The target was tRNA N6-adenosine threonylcarbamoyltransferase, an enzyme that helps modify transfer RNA. Its site was a largely helical surface, with nonpolar side chains along the middle and loops and charged residues around the edges. The binder was a 65-residue minibinder that laid two helices against it.

Target sequence: MADAVILGIESSCDETAAAVIRNGAEILSSVVFSQIYTHMRYGGVVPELASREHLKAIVPVVRQAVEDAGQSYDKIDAIAVTRGPGLAGALLVGVSYAKALSFALDKPLIGVNHLEGHIHVVLLEQKQQGVGEIQFPVLALVVSGGHTHLYLAEKKDAGWTYRDVGHTRDDAAGEAYDKVAKLLGLGYPGGPILDGLAKHGDPRAVRFPFAQIKHRDRNPQNRHEDDDARVDFSYSGIKTAVLRYVETHEMKAAIEARRTALKEIEKPSQDDYLRVCDRQTLDLIASFQRAVVNDLVSKALHAAAENNAATLLVTGGVAANSELRETFERRAGELGLPVYFPSRPLSTDNAAMIAAAAYPRFLSGEFAAPDLSAEANLRLR

Starting binder: MDKKYKLAMKIVKNLLKEFDDFLEEIAKDEDFDEKDYKKFEKRVEKKEKKLQKKFNKEFKELKKI

A model of the two together, with the target as the first chain:
Amino acid sequence: MADAVILGIESSCDETAAAVIRNGAEILSSVVFSQIYTHMRYGGVVPELASREHLKAIVPVVRQAVEDAGQSYDKIDAIAVTRGPGLAGALLVGVSYAKALSFALDKPLIGVNHLEGHIHVVLLEQKQQGVGEIQFPVLALVVSGGHTHLYLAEKKDAGWTYRDVGHTRDDAAGEAYDKVAKLLGLGYPGGPILDGLAKHGDPRAVRFPFAQIKHRDRNPQNRHEDDDARVDFSYSGIKTAVLRYVETHEMKAAIEARRTALKEIEKPSQDDYLRVCDRQTLDLIASFQRAVVNDLVSKALHAAAENNAATLLVTGGVAANSELRETFERRAGELGLPVYFPSRPLSTDNAAMIAAAAYPRFLSGEFAAPDLSAEANLRLR
Amino acid sequence: MDKKYKLAMKIVKNLLKEFDDFLEEIAKDEDFDEKDYKKFEKRVEKKEKKLQKKFNKEFKELKKI
Repeated sequence: MADAVILGIESSCDETAAAVIRNGAEILSSVVFSQIYTHMRYGGVVPELASREHLKAIVPVVRQAVEDAGQSYDKIDAIAVTRGPGLAGALLVGVSYAKALSFALDKPLIGVNHLEGHIHVVLLEQKQQGVGEIQFPVLALVVSGGHTHLYLAEKKDAGWTYRDVGHTRDDAAGEAYDKVAKLLGLGYPGGPILDGLAKHGDPRAVRFPFAQIKHRDRNPQNRHEDDDARVDFSYSGIKTAVLRYVETHEMKAAIEARRTALKEIEKPSQDDYLRVCDRQTLDLIASFQRAVVNDLVSKALHAAAENNAATLLVTGGVAANSELRETFERRAGELGLPVYFPSRPLSTDNAAMIAAAAYPRFLSGEFAAPDLSAEANLRLR
Repeated sequence: MDKKYKLAMKIVKNLLKEFDDFLEEIAKDEDFDEKDYKKFEKRVEKKEKKLQKKFNKEFKELKKI
């Protein structure tokens, strides 16, 4: 069987990435250009800055990925590109470049859903490690700065099918981390910063009520079996609760002092962040993280039980959170439910996941039409 | 391949230059805040769709060569 060499391109948010994958699993190269320092002073991704950074990076990043793979462009069998969801301008850069490259090389083009990429990257690493096959149905939690979604995945002849069993109604979990970090006078990206600080606080010092129970059984005649299986998230409220705590405990002076101290440090370390946080701030951060982690884990496990999932996958940039991984491993283990995470380098946005997700369509010959377009709000179903 | 690549990349570079000019215009008018992101989301989506149509038209003409 001849090798299948796929070039993947990812540009949906704040990373410009390209990767070359052999046979859907062997990473020959993975190049990621992160915009982290461009966005740090703003406390989150700024869409026009993201798009402009992609414009600068797309050609060198793709060239480096092909070179690092020890390949030439004529050895590429197909080009895979993220078509959505994501930032419209960022997606435009990647899709336009991939179409031009597909034309120039006379090679097929495959459009990939970004969320499907995050799910498939876990499968890619399992194949590399020689682990046995994942058992279906799979409940996948995709959790990142832009997404908080639960999908039930089932195996079909030509690949997987997906059903949305829940998603955030407002802020994504990673977005909440970024906003809280900004609010507390810390930096970007908020996830790693707050995760590191949370280890030093009392997670029970501040109560954040998440208990929003749907009372479908208050009226049994209105009860629907599908309502039991669907689980949605909402994280804008916990940010508001943190803001209220800051105001009622008069923390603004401490926050401004923290901003001033951190301004003088070009690239703060975790120790730099720790030094500028008082006990109250550390306890607030630890309590915030515990509340978010417990909500994600409890809802994912509930959805897994209601959908008879045989396997749990937890992926996306927030899946790198240490308390989240530890809590999932412990709680899923108590239930005998296997849980898998990507390695930390592959949990954030990358192009290897895009090439991996494209492989089944390459094998079946399902290629993009010439008018493939970016879709900022593309759904995974 | 080299000639086809250069022709295709000229179209892409021109399209992306037009988009970069649009983004620079937006940046002059705005503070970078959460509200400002949502305020311009519609404008960016409109421009993106127009550029996609323009790209597809120019690329279709290129494929005739």

Every structure and effect described here was computed, and none was measured.

The first mutant carried valine in place of the binder's Tyr37, arginine in place of Glu48 and leucine in place of Phe59. Together they were a large predicted gain for binding. Arg48 kept the glutamate's packing against the target's Ala88 and Leu92, and its longer side chain reached Ala374 and hydrogen-bonded to that residue's backbone. Val37 still touched the target's Pro47, while Leu59 kept Phe103 but let go of Lys99 and Ala100. The new hydrogen bond may have helped, though no substitution was tested alone. This became the best design so far, with all three carried forward.

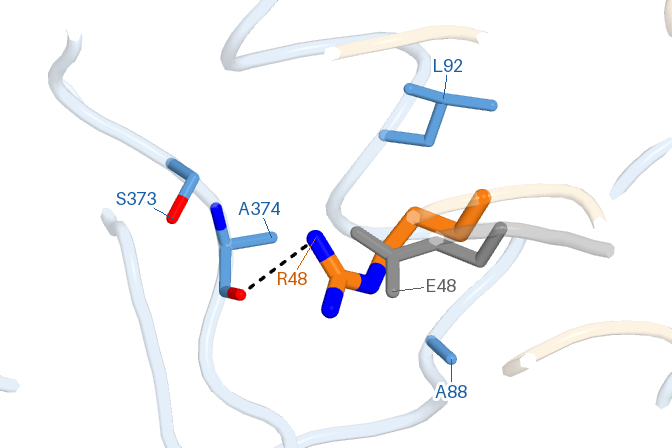
Arginine in place of Glu48 near the target's Ala88, Leu92, Ser373 and Ala374, with the old side chain gray, the new one orange and target residues blue. Here and below, any dashes link polar atoms that lie close in one sampled model; the text goes by what most predictions agree on, which may be fewer bonds.

With tyrosine in place of Leu16, the predicted binding outlook was positive. The leucine, on the binder's first helix, had packed against the target's Leu55 and Val93. Tyrosine kept both, extended to Ile58 and hydrogen-bonded to the backbone of Val93. The larger ring probably filled this nonpolar patch more completely. Tyr16 joined the best design so far.

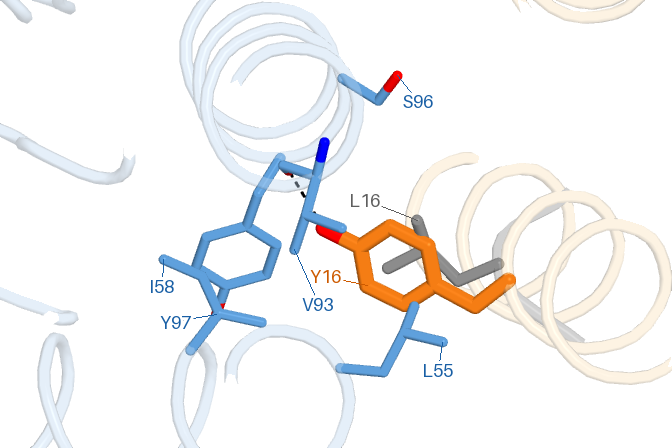
Tyrosine in place of Leu16, with the target's Leu55, Ile58, Val93, Ser96 and Tyr97.

The mutant with leucine in place of Val12, phenylalanine in place of Val37 and isoleucine in place of Leu62 showed essentially unchanged predicted binding. Leu12 met the same target residues as valine had, Ser96, Tyr97 and Ala100, and Ile62 stayed on Phe103. Phe37 added the target's Leu87 to its contact with Pro47, but the binder's Met9 lost Tyr97. These nonpolar exchanges seemed to be tolerated without adding anything overall, and they were not kept.

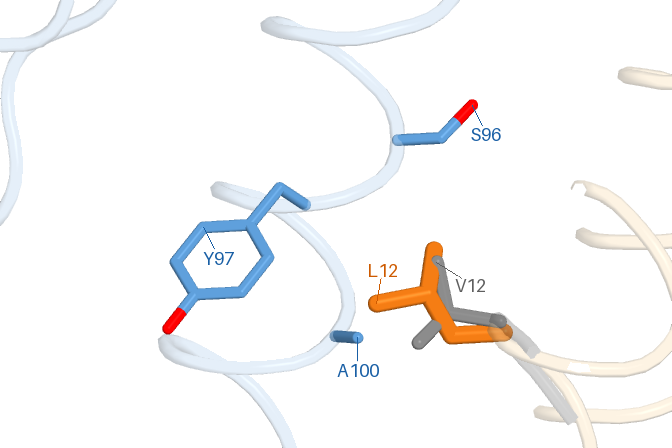
Leucine in place of Val12, with the target's Ser96, Tyr97 and Ala100.

Introduced into the binder, aspartate in place of Glu24, valine in place of Phe40 and glutamate in place of Gln52 left the predicted affinity about the same. Asp24 formed a salt bridge with the target's Arg52, which Glu24 had only grazed, and Glu52 added a hydrogen bond to Ser373 while losing Leu92. The small Val40 gave up most of the ring's packing on the target's Pro47 and Glu48. Gains and losses may have cancelled, and the best design so far stood.

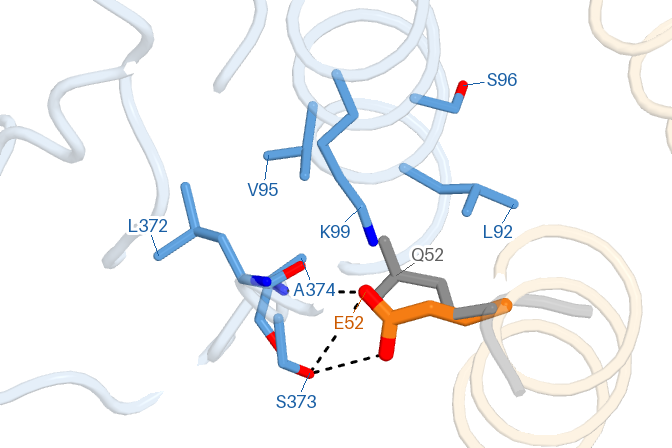
Glutamate in place of Gln52, with target residues including Leu92, Ser373 and Ala374.

When we introduced leucine in place of Met1, asparagine in place of Lys4 and serine in place of Tyr5, we saw much looser predicted binding. Lys4 had packed on the target's Phe103 and Ala104, hydrogen-bonded to the Phe103 backbone and formed a salt bridge with Asp106. Asparagine, shorter and uncharged, scarcely reached Phe103. Leu1 lost the methionine's contact with the target's Tyr73, and although Ser5 gained a hydrogen bond to the Ala104 backbone, this end of the helix appeared poorly anchored. The mutant was dropped.

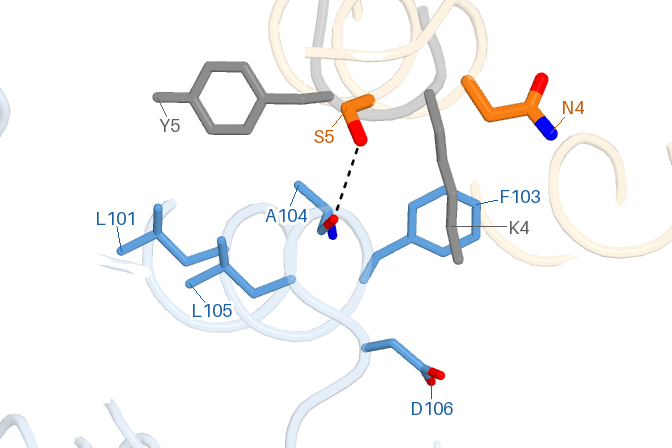
Asparagine in place of Lys4 and serine in place of Tyr5, with the target's Leu101, Phe103, Ala104, Leu105 and Asp106.

Asparagine in place of Leu23, glutamine in place of Ala27 and leucine in place of Glu45 were together a large predicted loss for binding. Leu23 had lain against the target's Ser51 and Arg52, and the polar asparagine kept only Arg52. Gln27 traded alanine's packing on the target's Glu48 for a hydrogen bond to Arg52, while Leu45 found no stable partner. Close nonpolar packing may matter more here than an exposed hydrogen bond, which must compete with water. None of the three was retained.

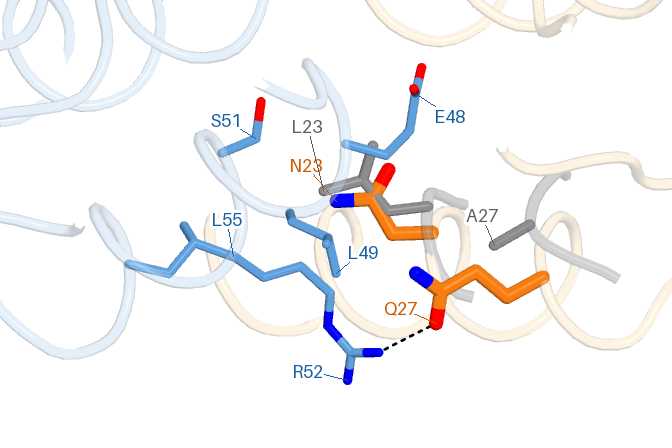
Asparagine in place of Leu23 and glutamine in place of Ala27, with the target's Glu48, Leu49, Ser51, Arg52 and Leu55.

For tyrosine in place of Phe40, phenylalanine in place of Glu41 and glutamate in place of Asn56, the computed binding outlook was negative. Yet each gained something on the second helix. Tyr40 hydrogen-bonded to the backbone of the target's Glu48, Phe41 added Leu87, and Glu56 turned a hydrogen bond with Lys99 into a salt bridge. Glu56 also lay against the target's Asp371, where like charges could repel, and the binder's Val12 lost Ser96 and Tyr97. The cause remained uncertain, and the mutant was set aside.

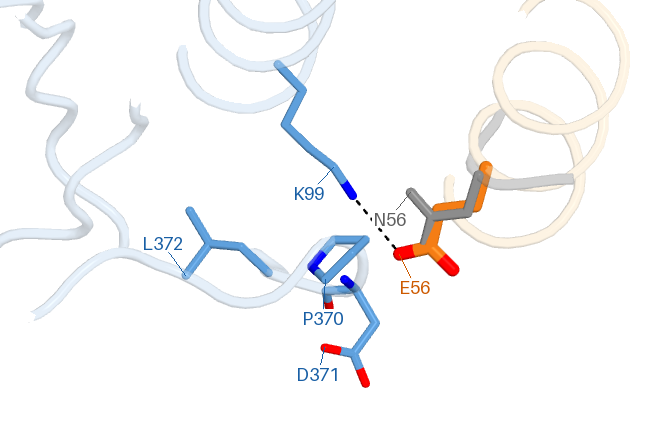
Glutamate in place of Asn56, with the target's Lys99, Pro370, Asp371 and Leu372.

The mutant with glutamine in place of Glu24, glutamate in place of Ala27 and methionine in place of Leu59 showed reduced predicted binding. Gln24 packed on the target's Arg52, Glu27 formed a salt bridge with it, and Met59 stayed on Phe103. However, alanine's contact with the target's Glu48 disappeared, and the binder's Val12 and Leu15 lost packing along the middle of the site. The salt bridge apparently did not compensate, and the best design so far was unchanged.

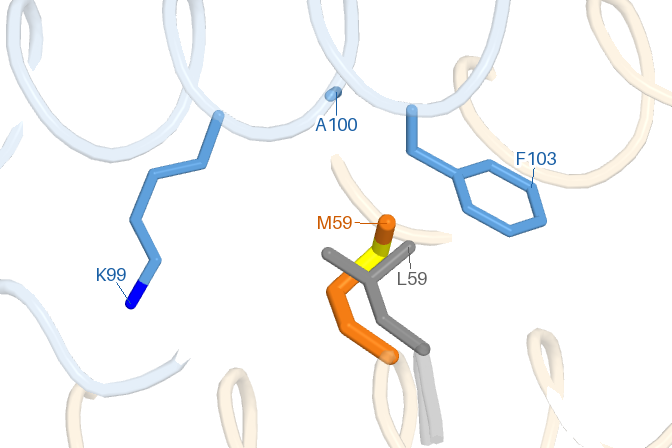
Methionine in place of Leu59, with the target's Lys99, Ala100 and Phe103.

Introduced on its own, leucine in place of Glu45 compromised the predicted affinity. Leucine packed on the target's Ala88, which glutamate had only brushed, but the binder's Leu15 lost Leu92 and Ser96. These contacts do not clearly explain the result. The decline was smaller than when Asn23 and Gln27 accompanied Leu45, suggesting that one or both had added harm of their own. Glu45 stayed.

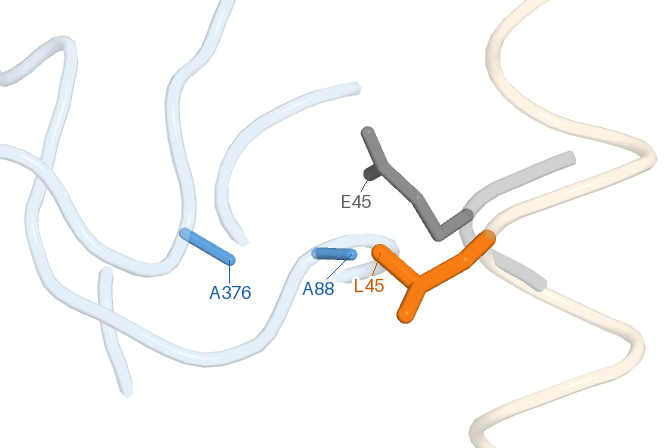
Leucine in place of Glu45, with the target's Ala88 and Ala376.

When we introduced tyrosine in place of Phe32, glycine in place of Glu34 and leucine in place of the binder's Phe55, we saw tighter predicted binding. Positions 32 and 34, in the loop between the helices, had made no lasting contact with the target. Now Tyr32 hydrogen-bonded to the target's Glu48, Gly34 lightly touched Val46 and Pro47, and the binder's Lys35 hydrogen-bonded to the backbone of Tyr42. Glycine's flexibility may have let the loop settle closer. The new Leu55 kept the target's Ser96 and Lys99 but lost Ala100. Their separate contributions were unknown, and all three entered the best design so far.

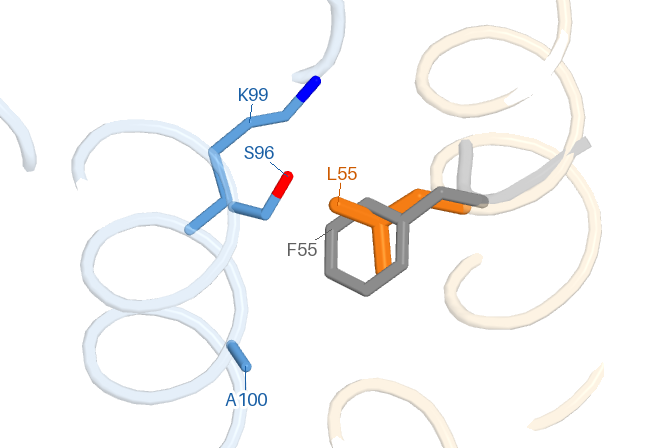
Leucine in place of the binder's Phe55, with the target's Ser96, Lys99 and Ala100.

Phenylalanine in place of Tyr16 was predicted to be binding-neutral. Removing the hydroxyl removed the hydrogen bond to the target's Val93 backbone, but the ring still packed on Leu55, Ile58 and Val93 and also touched Tyr97. The earlier gain over leucine therefore probably came mainly from the aromatic ring. Tyr16 was kept.

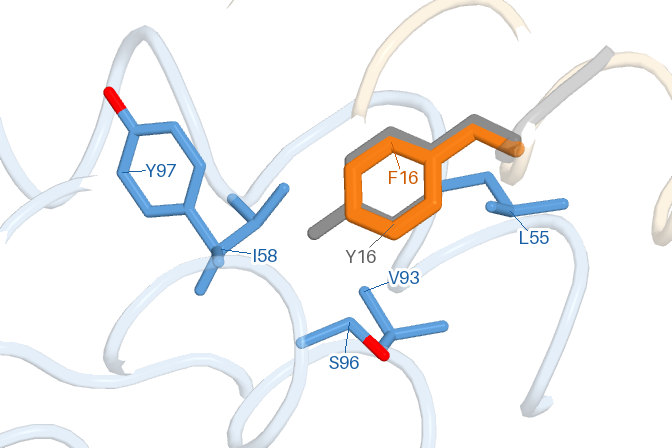
Phenylalanine in place of Tyr16, with the target's Leu55, Ile58, Val93, Ser96 and Tyr97.

With phenylalanine in place of Tyr32, tryptophan in place of Glu41 and methionine in place of the binder's Leu55, the modelled binding outlook was negative. Phe32 had no hydroxyl to offer the target's Glu48, and the bond from the binder's Lys35 to Tyr42 vanished too. Trp41 kept the target's Leu87 but lost glutamate's hydrogen bond to the Ala88 backbone, while Met55 exchanged Lys99 for Ala100. Losing polar contacts in and near the loop was a plausible cause. The mutant was discarded.

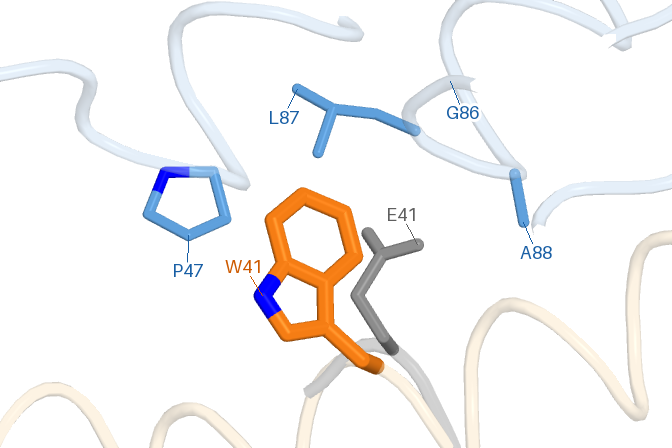
Tryptophan in place of Glu41, with the target's Pro47, Gly86, Leu87 and Ala88.

The mutant with valine in place of Ala8, leucine in place of Phe40 and lysine in place of the binder's Leu55 showed greatly reduced predicted binding. The binder also adopted a different pose. Lys55 left the target's Ser96 and Lys99 for Phe103, Ala104 and a salt bridge with Asp106. Leu40 moved from Pro47 and Glu48 to Leu92, and Val8 lost alanine's light contact with the target. A positive charge beside the target's Lys99, or extra bulk at position 8, may have disfavored the original arrangement. These substitutions were not kept.

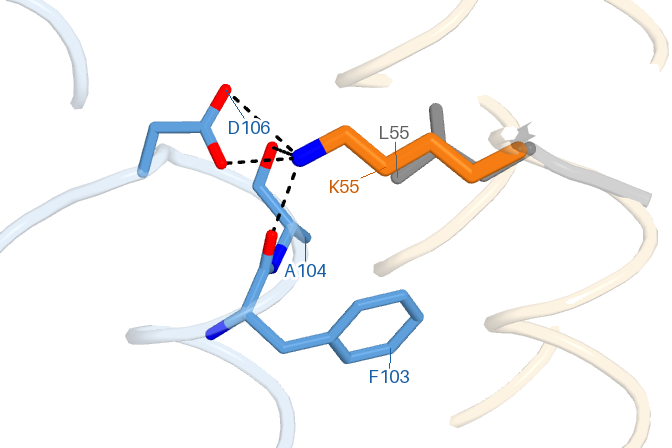
Lysine in place of the binder's Leu55, with the old binder laid onto the new pose and the target's Phe103, Ala104 and Asp106 shown.

Introduced alone, glutamate in place of Gln52 conserved the predicted affinity. It retained glutamine's packing on the target's Leu92 and Ser373 and the hydrogen bond to the Ala374 backbone, and it added a hydrogen bond to Ser373. As in the earlier mutant containing Glu52, that extra bond brought no evident benefit, so Gln52 remained.

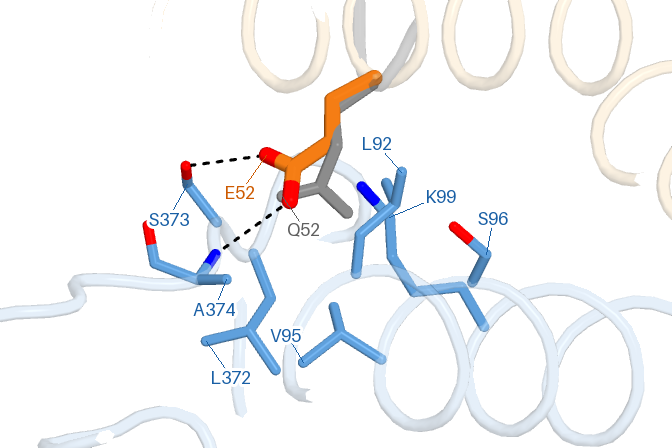
Glutamate in place of Gln52, with the target's Leu92, Val95, Ser96, Lys99, Leu372, Ser373 and Ala374.

The best design overall carried Tyr16, Tyr32, Gly34, Val37, Arg48, Leu55 and Leu59. It was predicted to bind far better than the starting binder, and its modelled interface was confident.

Final binder: MDKKYKLAMKIVKNLYKEFDDFLEEIAKDEDYDGKDVKKFEKRVEKKRKKLQKKLNKELKELKKI

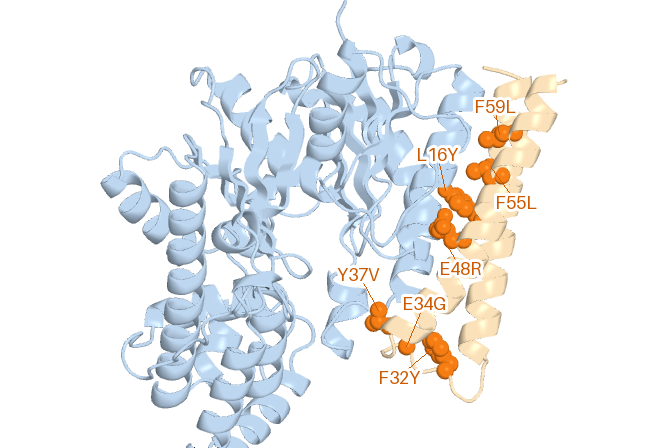
The whole final complex, with the target pale blue, the binder pale orange and the side chains that differ from the start as orange spheres.

The predictions favored a nonpolar core along both binder helices. On the first, an aromatic ring at position 16, tyrosine or phenylalanine, suited the target's Leu55, Ile58 and Val93, with Met9, Val12, Phe19 and Leu23 packing along the same face. On the second, Phe40 covered the target's Pro47, and leucines at 51, 55, 59 and 62 followed the surface from Leu92 to Phe103.

Around that core, the favored designs had polar side chains able to reach specific target partners: Lys4 to the Phe103 backbone, Asp20 to Arg52, Tyr32 to Glu48, Glu41 to the Ala88 backbone, and Arg48 and Gln52 to the Ala374 backbone. Most of these were never tested singly.

The predictions argued against leucine at binder position 45. Less certainly, because the substitutions came in groups, they disfavored short polar residues at 4, 5 and 23, longer polar ones at 27, aromatic rings at 41 and lysine at 55. An added hydrogen bond or salt bridge was not in itself enough to improve predicted binding.